Mutating a nanobody against a DJ-1/PfpI domain-containing protein

The target was a DJ-1/PfpI domain-containing protein from Desulfobacterales.

Target sequence: MTINTGIFIYNEVEVLDFAGPFEVFTTASRVKSRQTKNTQPFFNVFTIGEKKEVIRARGGLSIIPEYGVNGHPAIDLLIIPGGVVTAAGISAGIDMSLYLVSRLADSKLALDTARQMEYNWKQNP

Starting nanobody, numbered sequentially along the chain: EVQLVESGGGLVQAGESLRLSCAASGSLSSYLSVGWYRQPPGKQREGVAAIIFDEYINYAESVKGRFAISKANAKNTVYLQMNSLRPEDTAVYYCKVSFLRTGYWGQGTQVTVSS

All structures and outcomes here were computed from models of the binding interface, not measured.

The first candidate, Phe53→Leu + Leu100→Gln, was predicted to reduce affinity greatly compared with the starting design, which served as the reference. In the binder's CDR2 loop, Phe53 had rested against target Tyr99, Leu100, Arg103 and Leu104, with backbone hydrogen bonds to Tyr99 and Arg103. The binder's own Leu100, in CDR3, had touched target Asp76. The candidate could not be placed reliably, and the effects of its two mutations could not be separated.

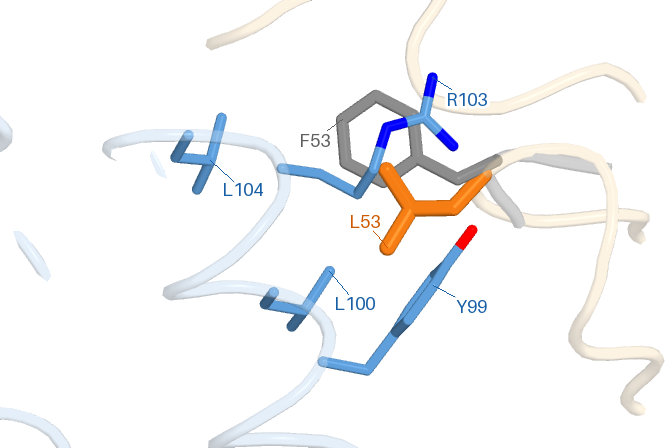
Phe53→Leu overlaid on the earlier pose, with the old side chain gray, the new one orange, and target Tyr99, Leu100, Arg103 and Leu104 blue. Each close-up shows one of several predicted models, with close polar atoms joined by dashes; only those that persist from model to model count as bonds in the text.

With Asp54→Glu in CDR2, predicted binding got worse. Asp54 had made no consistent contact with the target, and the longer acid yielded no trustworthy complex, so the contacts did not explain the loss.

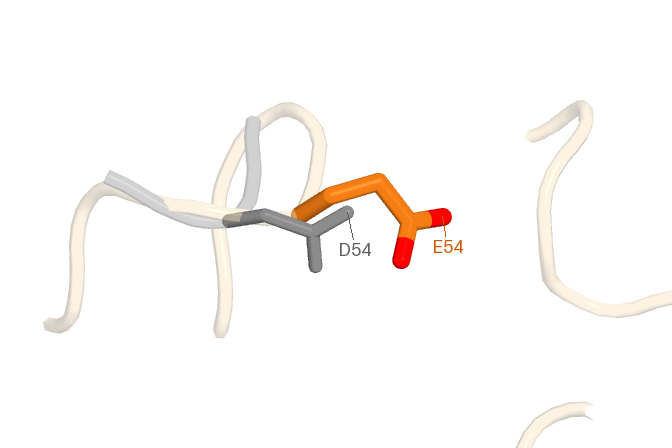
Asp54→Glu, with no target residue near enough to draw.

The computed outcome of Asn58→Asp was a loss of binding. This CDR2 asparagine had lain against target Val85, and the variant's placement was uncertain. Aspartate has nearly the same shape, which suggested that negative charge was unwelcome here.

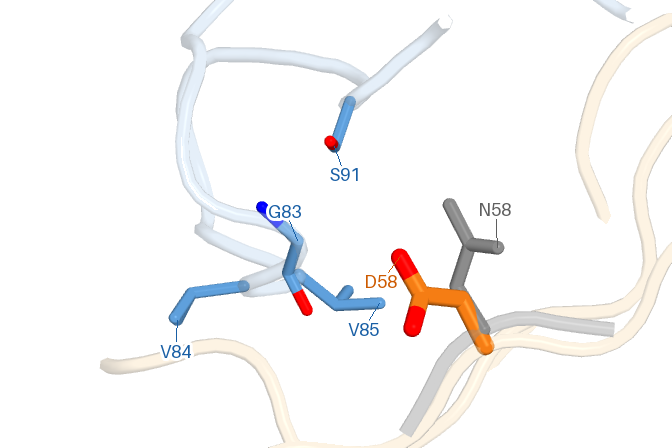
Asn58→Asp beside target Gly83, Val84, Val85 and Ser91.

The predicted affinity of the Asn58→Glu variant came out behind the reference. No dependable structure showed whether the contact with target Val85 survived. Extra reach did not rescue the acid, again pointing to charge.

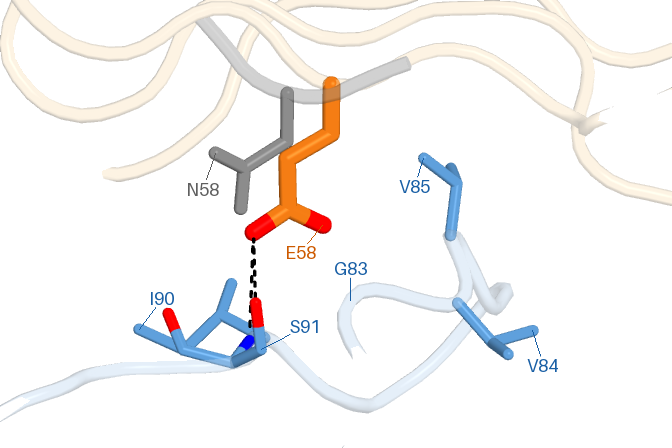
Asn58→Glu near target Val84, Val85, Ile90 and Ser91.

Following Phe53→Trp + Arg101→Ser, the nanobody was expected to bind far more weakly, and its position on the target was unclear. Tryptophan enlarged the ring that had met the target helix from Tyr99 to Leu104, while serine removed the CDR3 charge that had formed a salt bridge with target Asp76. Either could have been costly.

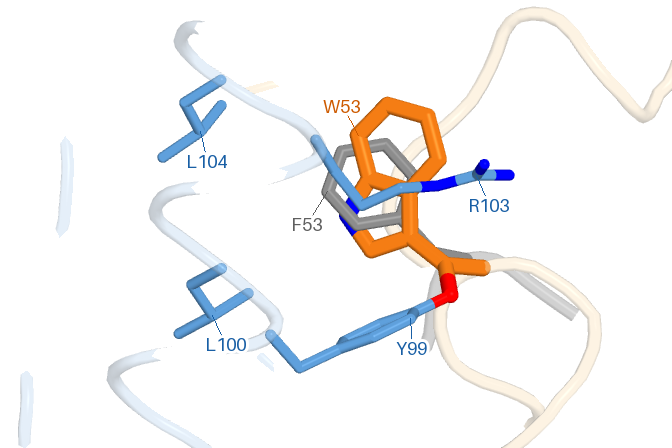
Phe53→Trp with target Tyr99, Leu100, Arg103 and Leu104.

Relative to the reference, Asn58→Asp + Phe99→Arg made the modelled interaction much weaker, leaving no reliable binding geometry. Binder Phe99, in CDR3, had made a hydrophobic contact with target Leu104. The loss exceeded that of Asn58→Asp alone, suggesting that charged arginine was a poor partner for that leucine.

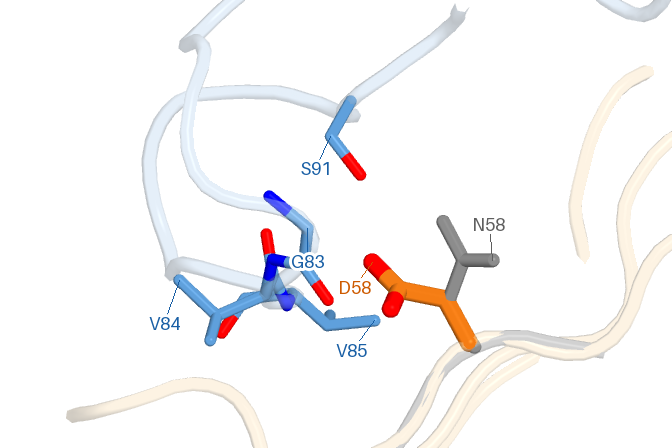
Asn58→Asp overlaid on the earlier pose, near target Gly83, Val84, Val85 and Ser91.

Glu55→Asp + Tyr59→Phe, both in CDR2, was predicted to enhance affinity. Glu55 had leaned on target Tyr99, and the shorter aspartate kept that contact while adding a hydrogen bond to it. Binder residue 59 only grazed target Gly83 and Val84 as tyrosine, and Val85 as well once its hydroxyl was gone. Binder Ala50 lost contact with target Val85. The new hydrogen bond was a plausible source of the gain, but neither mutation was tested alone. Both were carried into the new reference.

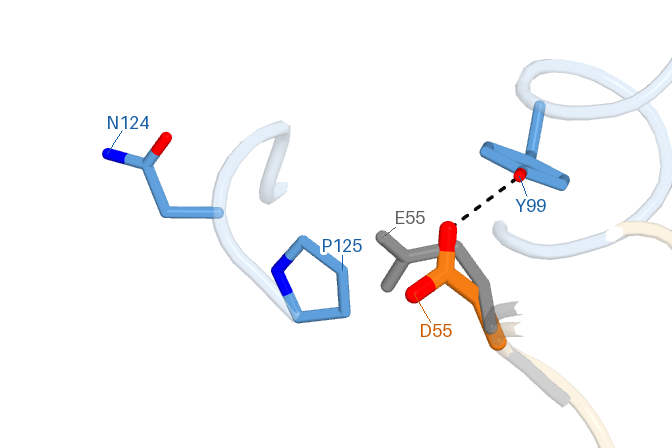
Glu55→Asp with target Tyr99, Asn124 and Pro125.

When it came to Leu100→Phe, predicted binding got much worse. The binder's leucine had sat against target Asp76. A larger, rigid ring may have been hard to accommodate in this background, though the model was too uncertain to show how.

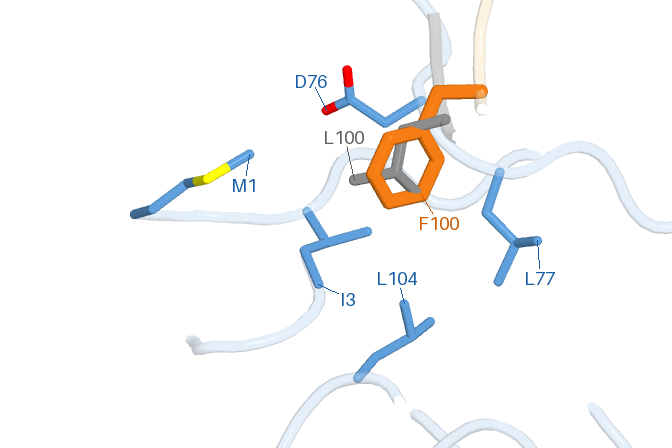
Binder Leu100→Phe among target Met1, Ile3, Asp76, Leu77 and Leu104.

The outcome of Arg101→Lys was a large loss of predicted binding. Arginine had touched target Ala74 and paired with Asp76, whereas lysine gave no convincing complex. Since both are positive, the site seemed to need more than charge, perhaps arginine's reach or its flat guanidinium group, which pairs well with a carboxylate.

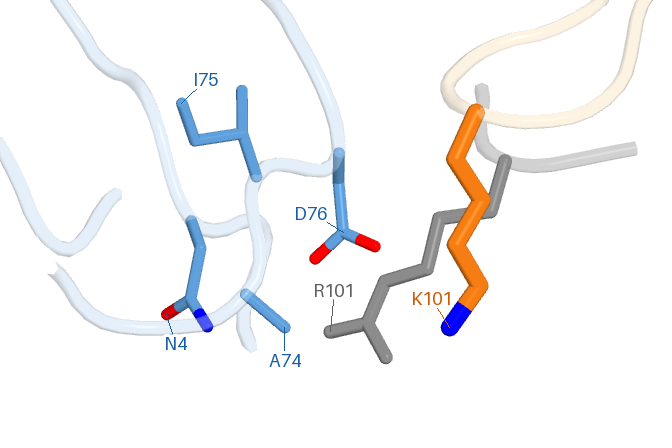
Arg101→Lys near target Asn4, Ala74, Ile75 and Asp76.

The computed affinity of the Phe59→Leu variant fell far behind the reference. Phenylalanine had only brushed target Gly83, Val84 and Val85, and leucine made no lasting contact. Elsewhere, two contacts present in the reference disappeared: binder Asn58's hydrogen bond to the backbone of target Ser91, and binder Arg101's contact with target Ala74. The ring may therefore have helped indirectly, by holding the binder in a favorable arrangement.

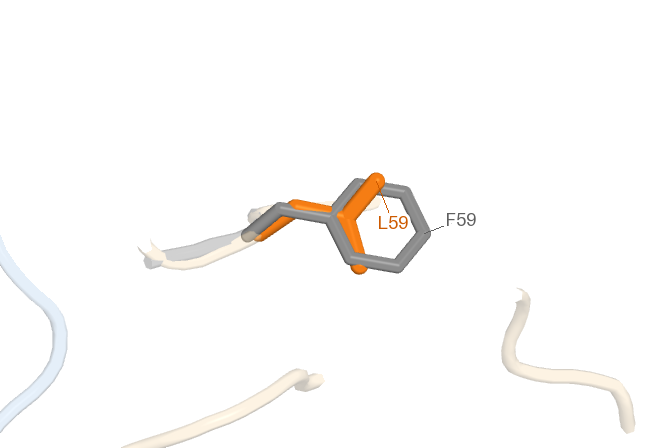
Phe59→Leu, with the old binder overlaid on the new pose and no target residue near enough to draw.

Following Phe53→Leu alone, the nanobody was predicted to bind far more weakly, with no well-defined placement. This isolated one mutation from the first candidate. Leucine is also hydrophobic, so the contact with target Tyr99, Leu100, Arg103 and Leu104 probably depended on the size and flat shape of the phenyl ring.

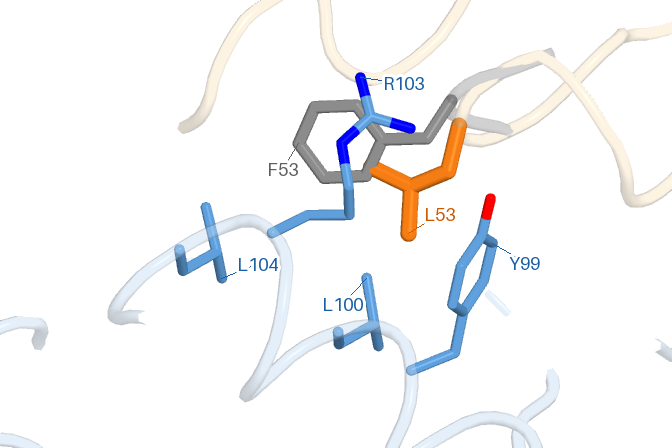
Phe53→Leu beside target Tyr99, Leu100, Arg103 and Leu104.

Relative to the reference, Asn58→Lys made the predicted interaction stronger. Asparagine had touched target Val85 and hydrogen-bonded to the backbone of Ser91. Lysine kept that bond, added another to target Ser91, and lay against Met96 instead of Val85. Its long hydrocarbon stem and hydrogen-donating tip apparently suited a site where acids had fared poorly. Binder Leu100 also reached target Ile3, although backbone hydrogen bonds were lost from binder Gly47 to target Val85 and from binder Phe53 to target Tyr99 and Arg103. This candidate became the reference.

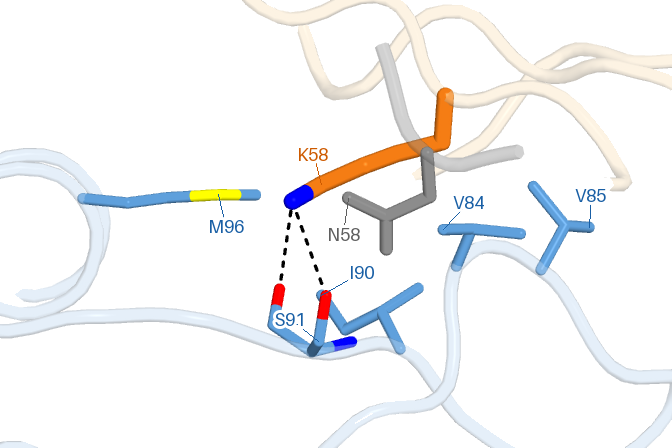
Asn58→Lys with target Val84, Val85, Ile90, Ser91 and Met96.

Leu100→Phe, compared with this new reference, was predicted to reduce affinity sharply. The binder's leucine now touched both target Ile3 and Asp76, and substituting the ring again left the complex unresolved.

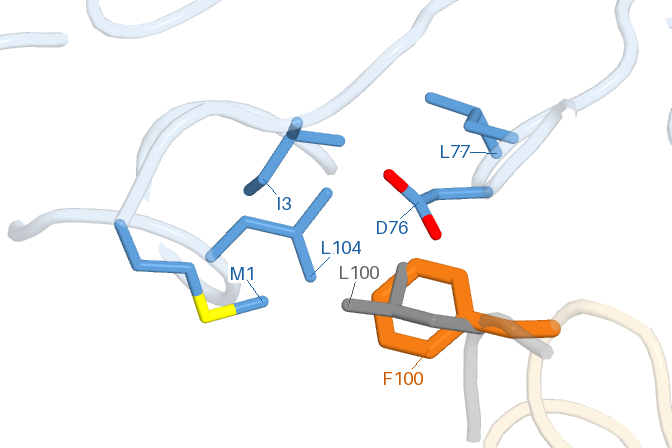
Binder Leu100→Phe near target Ile3, Asp76, Leu77 and Leu104.

As for Arg101→Asn, modelled binding got much worse, and no clear arrangement emerged. Arginine had stretched along target Ala74, Ile75 and Asp76. Short, neutral asparagine could not supply the salt bridge to Asp76 and probably could not cover the same surface.

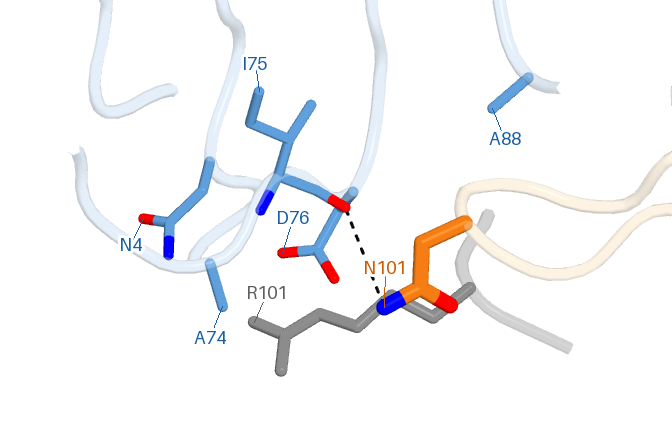
Arg101→Asn with target Asn4, Ala74, Ile75, Asp76 and Ala88.

The outcome of Lys58→Gln + Leu100→Phe was no real change in predicted binding, so the reference stayed. Glutamine, also a hydrogen donor, preserved the bonds to target Ser91 but gave up Met96. Phenylalanine kept the contacts with target Ile3 and Asp76 and added Leu104. A ring that had been very costly alone was thus tolerated alongside Gln58, for reasons the contacts did not reveal.

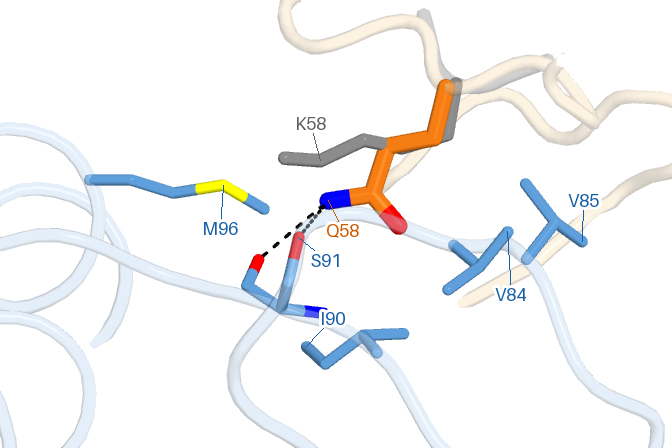
Lys58→Gln beside target Val85, Ile90, Ser91 and Met96.

The expected affinity of the Phe53→Leu variant, set against the Lys58 reference, came out far behind, again without a credible placement. Here Phe53 had already lost its backbone hydrogen bonds but still nestled against target Tyr99, Leu100, Arg103 and Leu104, which strengthened the inference that the ring's fit mattered.

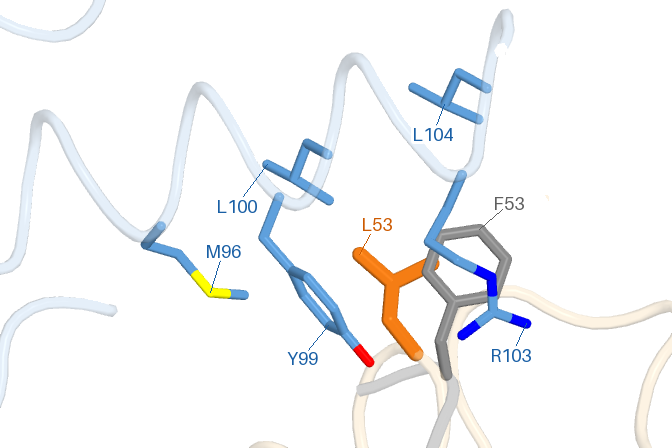
Phe53→Leu among target Met96, Tyr99, Leu100, Arg103 and Leu104.

Following Asp54→Glu, the nanobody was predicted to bind more strongly. In the reference, Asp54 had formed a salt bridge with target Arg103. Glu54 exchanged it for a backbone hydrogen bond to target Tyr99, and binder Tyr56 gained a hydrogen bond to the backbone of target Met96. The same mutation had been unfavorable in the starting design, so the intervening mutations may have changed how CDR2 could settle against the helix. It was kept.

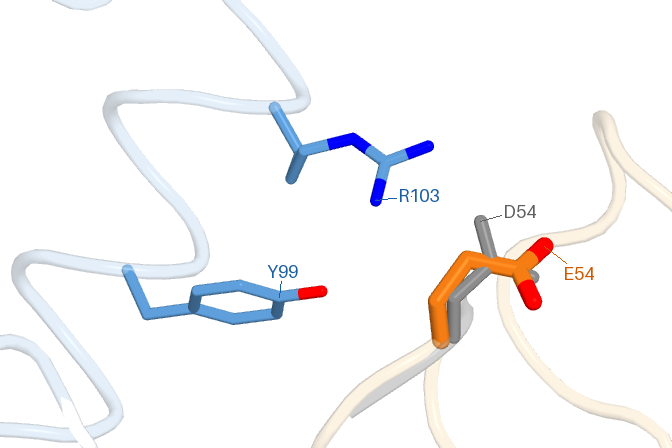
Asp54→Glu with target Tyr99 and Arg103.

The best design overall carried Asp54→Glu + Glu55→Asp + Asn58→Lys + Tyr59→Phe, all in CDR2. It was predicted to bind far better than the start, with a confidently modelled interface.

Final sequence: EVQLVESGGGLVQAGESLRLSCAASGSLSSYLSVGWYRQPPGKQREGVAAIIFEDYIKFAESVKGRFAISKANAKNTVYLQMNSLRPEDTAVYYCKVSFLRTGYWGQGTQVTVSS

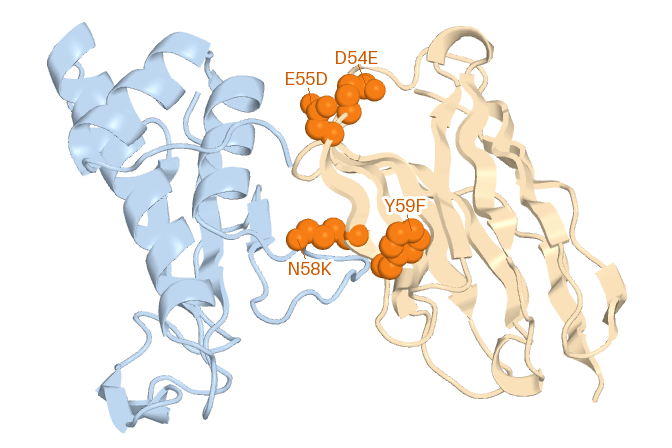
The whole final complex, with the target pale blue, the binder pale orange, and the side chains that differ from the start as orange spheres.

Taken together, the predictions favored a binder whose CDR2 covered the target helix from Met96 to Leu104. Phenylalanine at binder position 53 was central, flanked by Ile52 against target Ile90 and Met96, and by Tyr56 against target Met96, Tyr99 and Pro125. Binder position 58 favored a long hydrogen donor, such as lysine, directed at target Ser91. Asp55 and Phe59 were favored as a pair, and Glu54 only with the other CDR2 mutations in place. In CDR3, the models favored Arg101 for the salt bridge to target Asp76, Leu100 beside it, and hydrophobic Phe99 against target Leu104. Binder Tyr37, Lys96 and Trp105 met the target loop from Val85 to Ala87 but were never varied.

On the binder, the predictions disfavored acids at 58, leucine at 53 or 59, lysine or asparagine at 101, and phenylalanine at 100 unless accompanied by Gln58. Trp53, Arg99, Gln100 and Ser101 appeared only in unfavorable pairs, so their individual costs remained uncertain.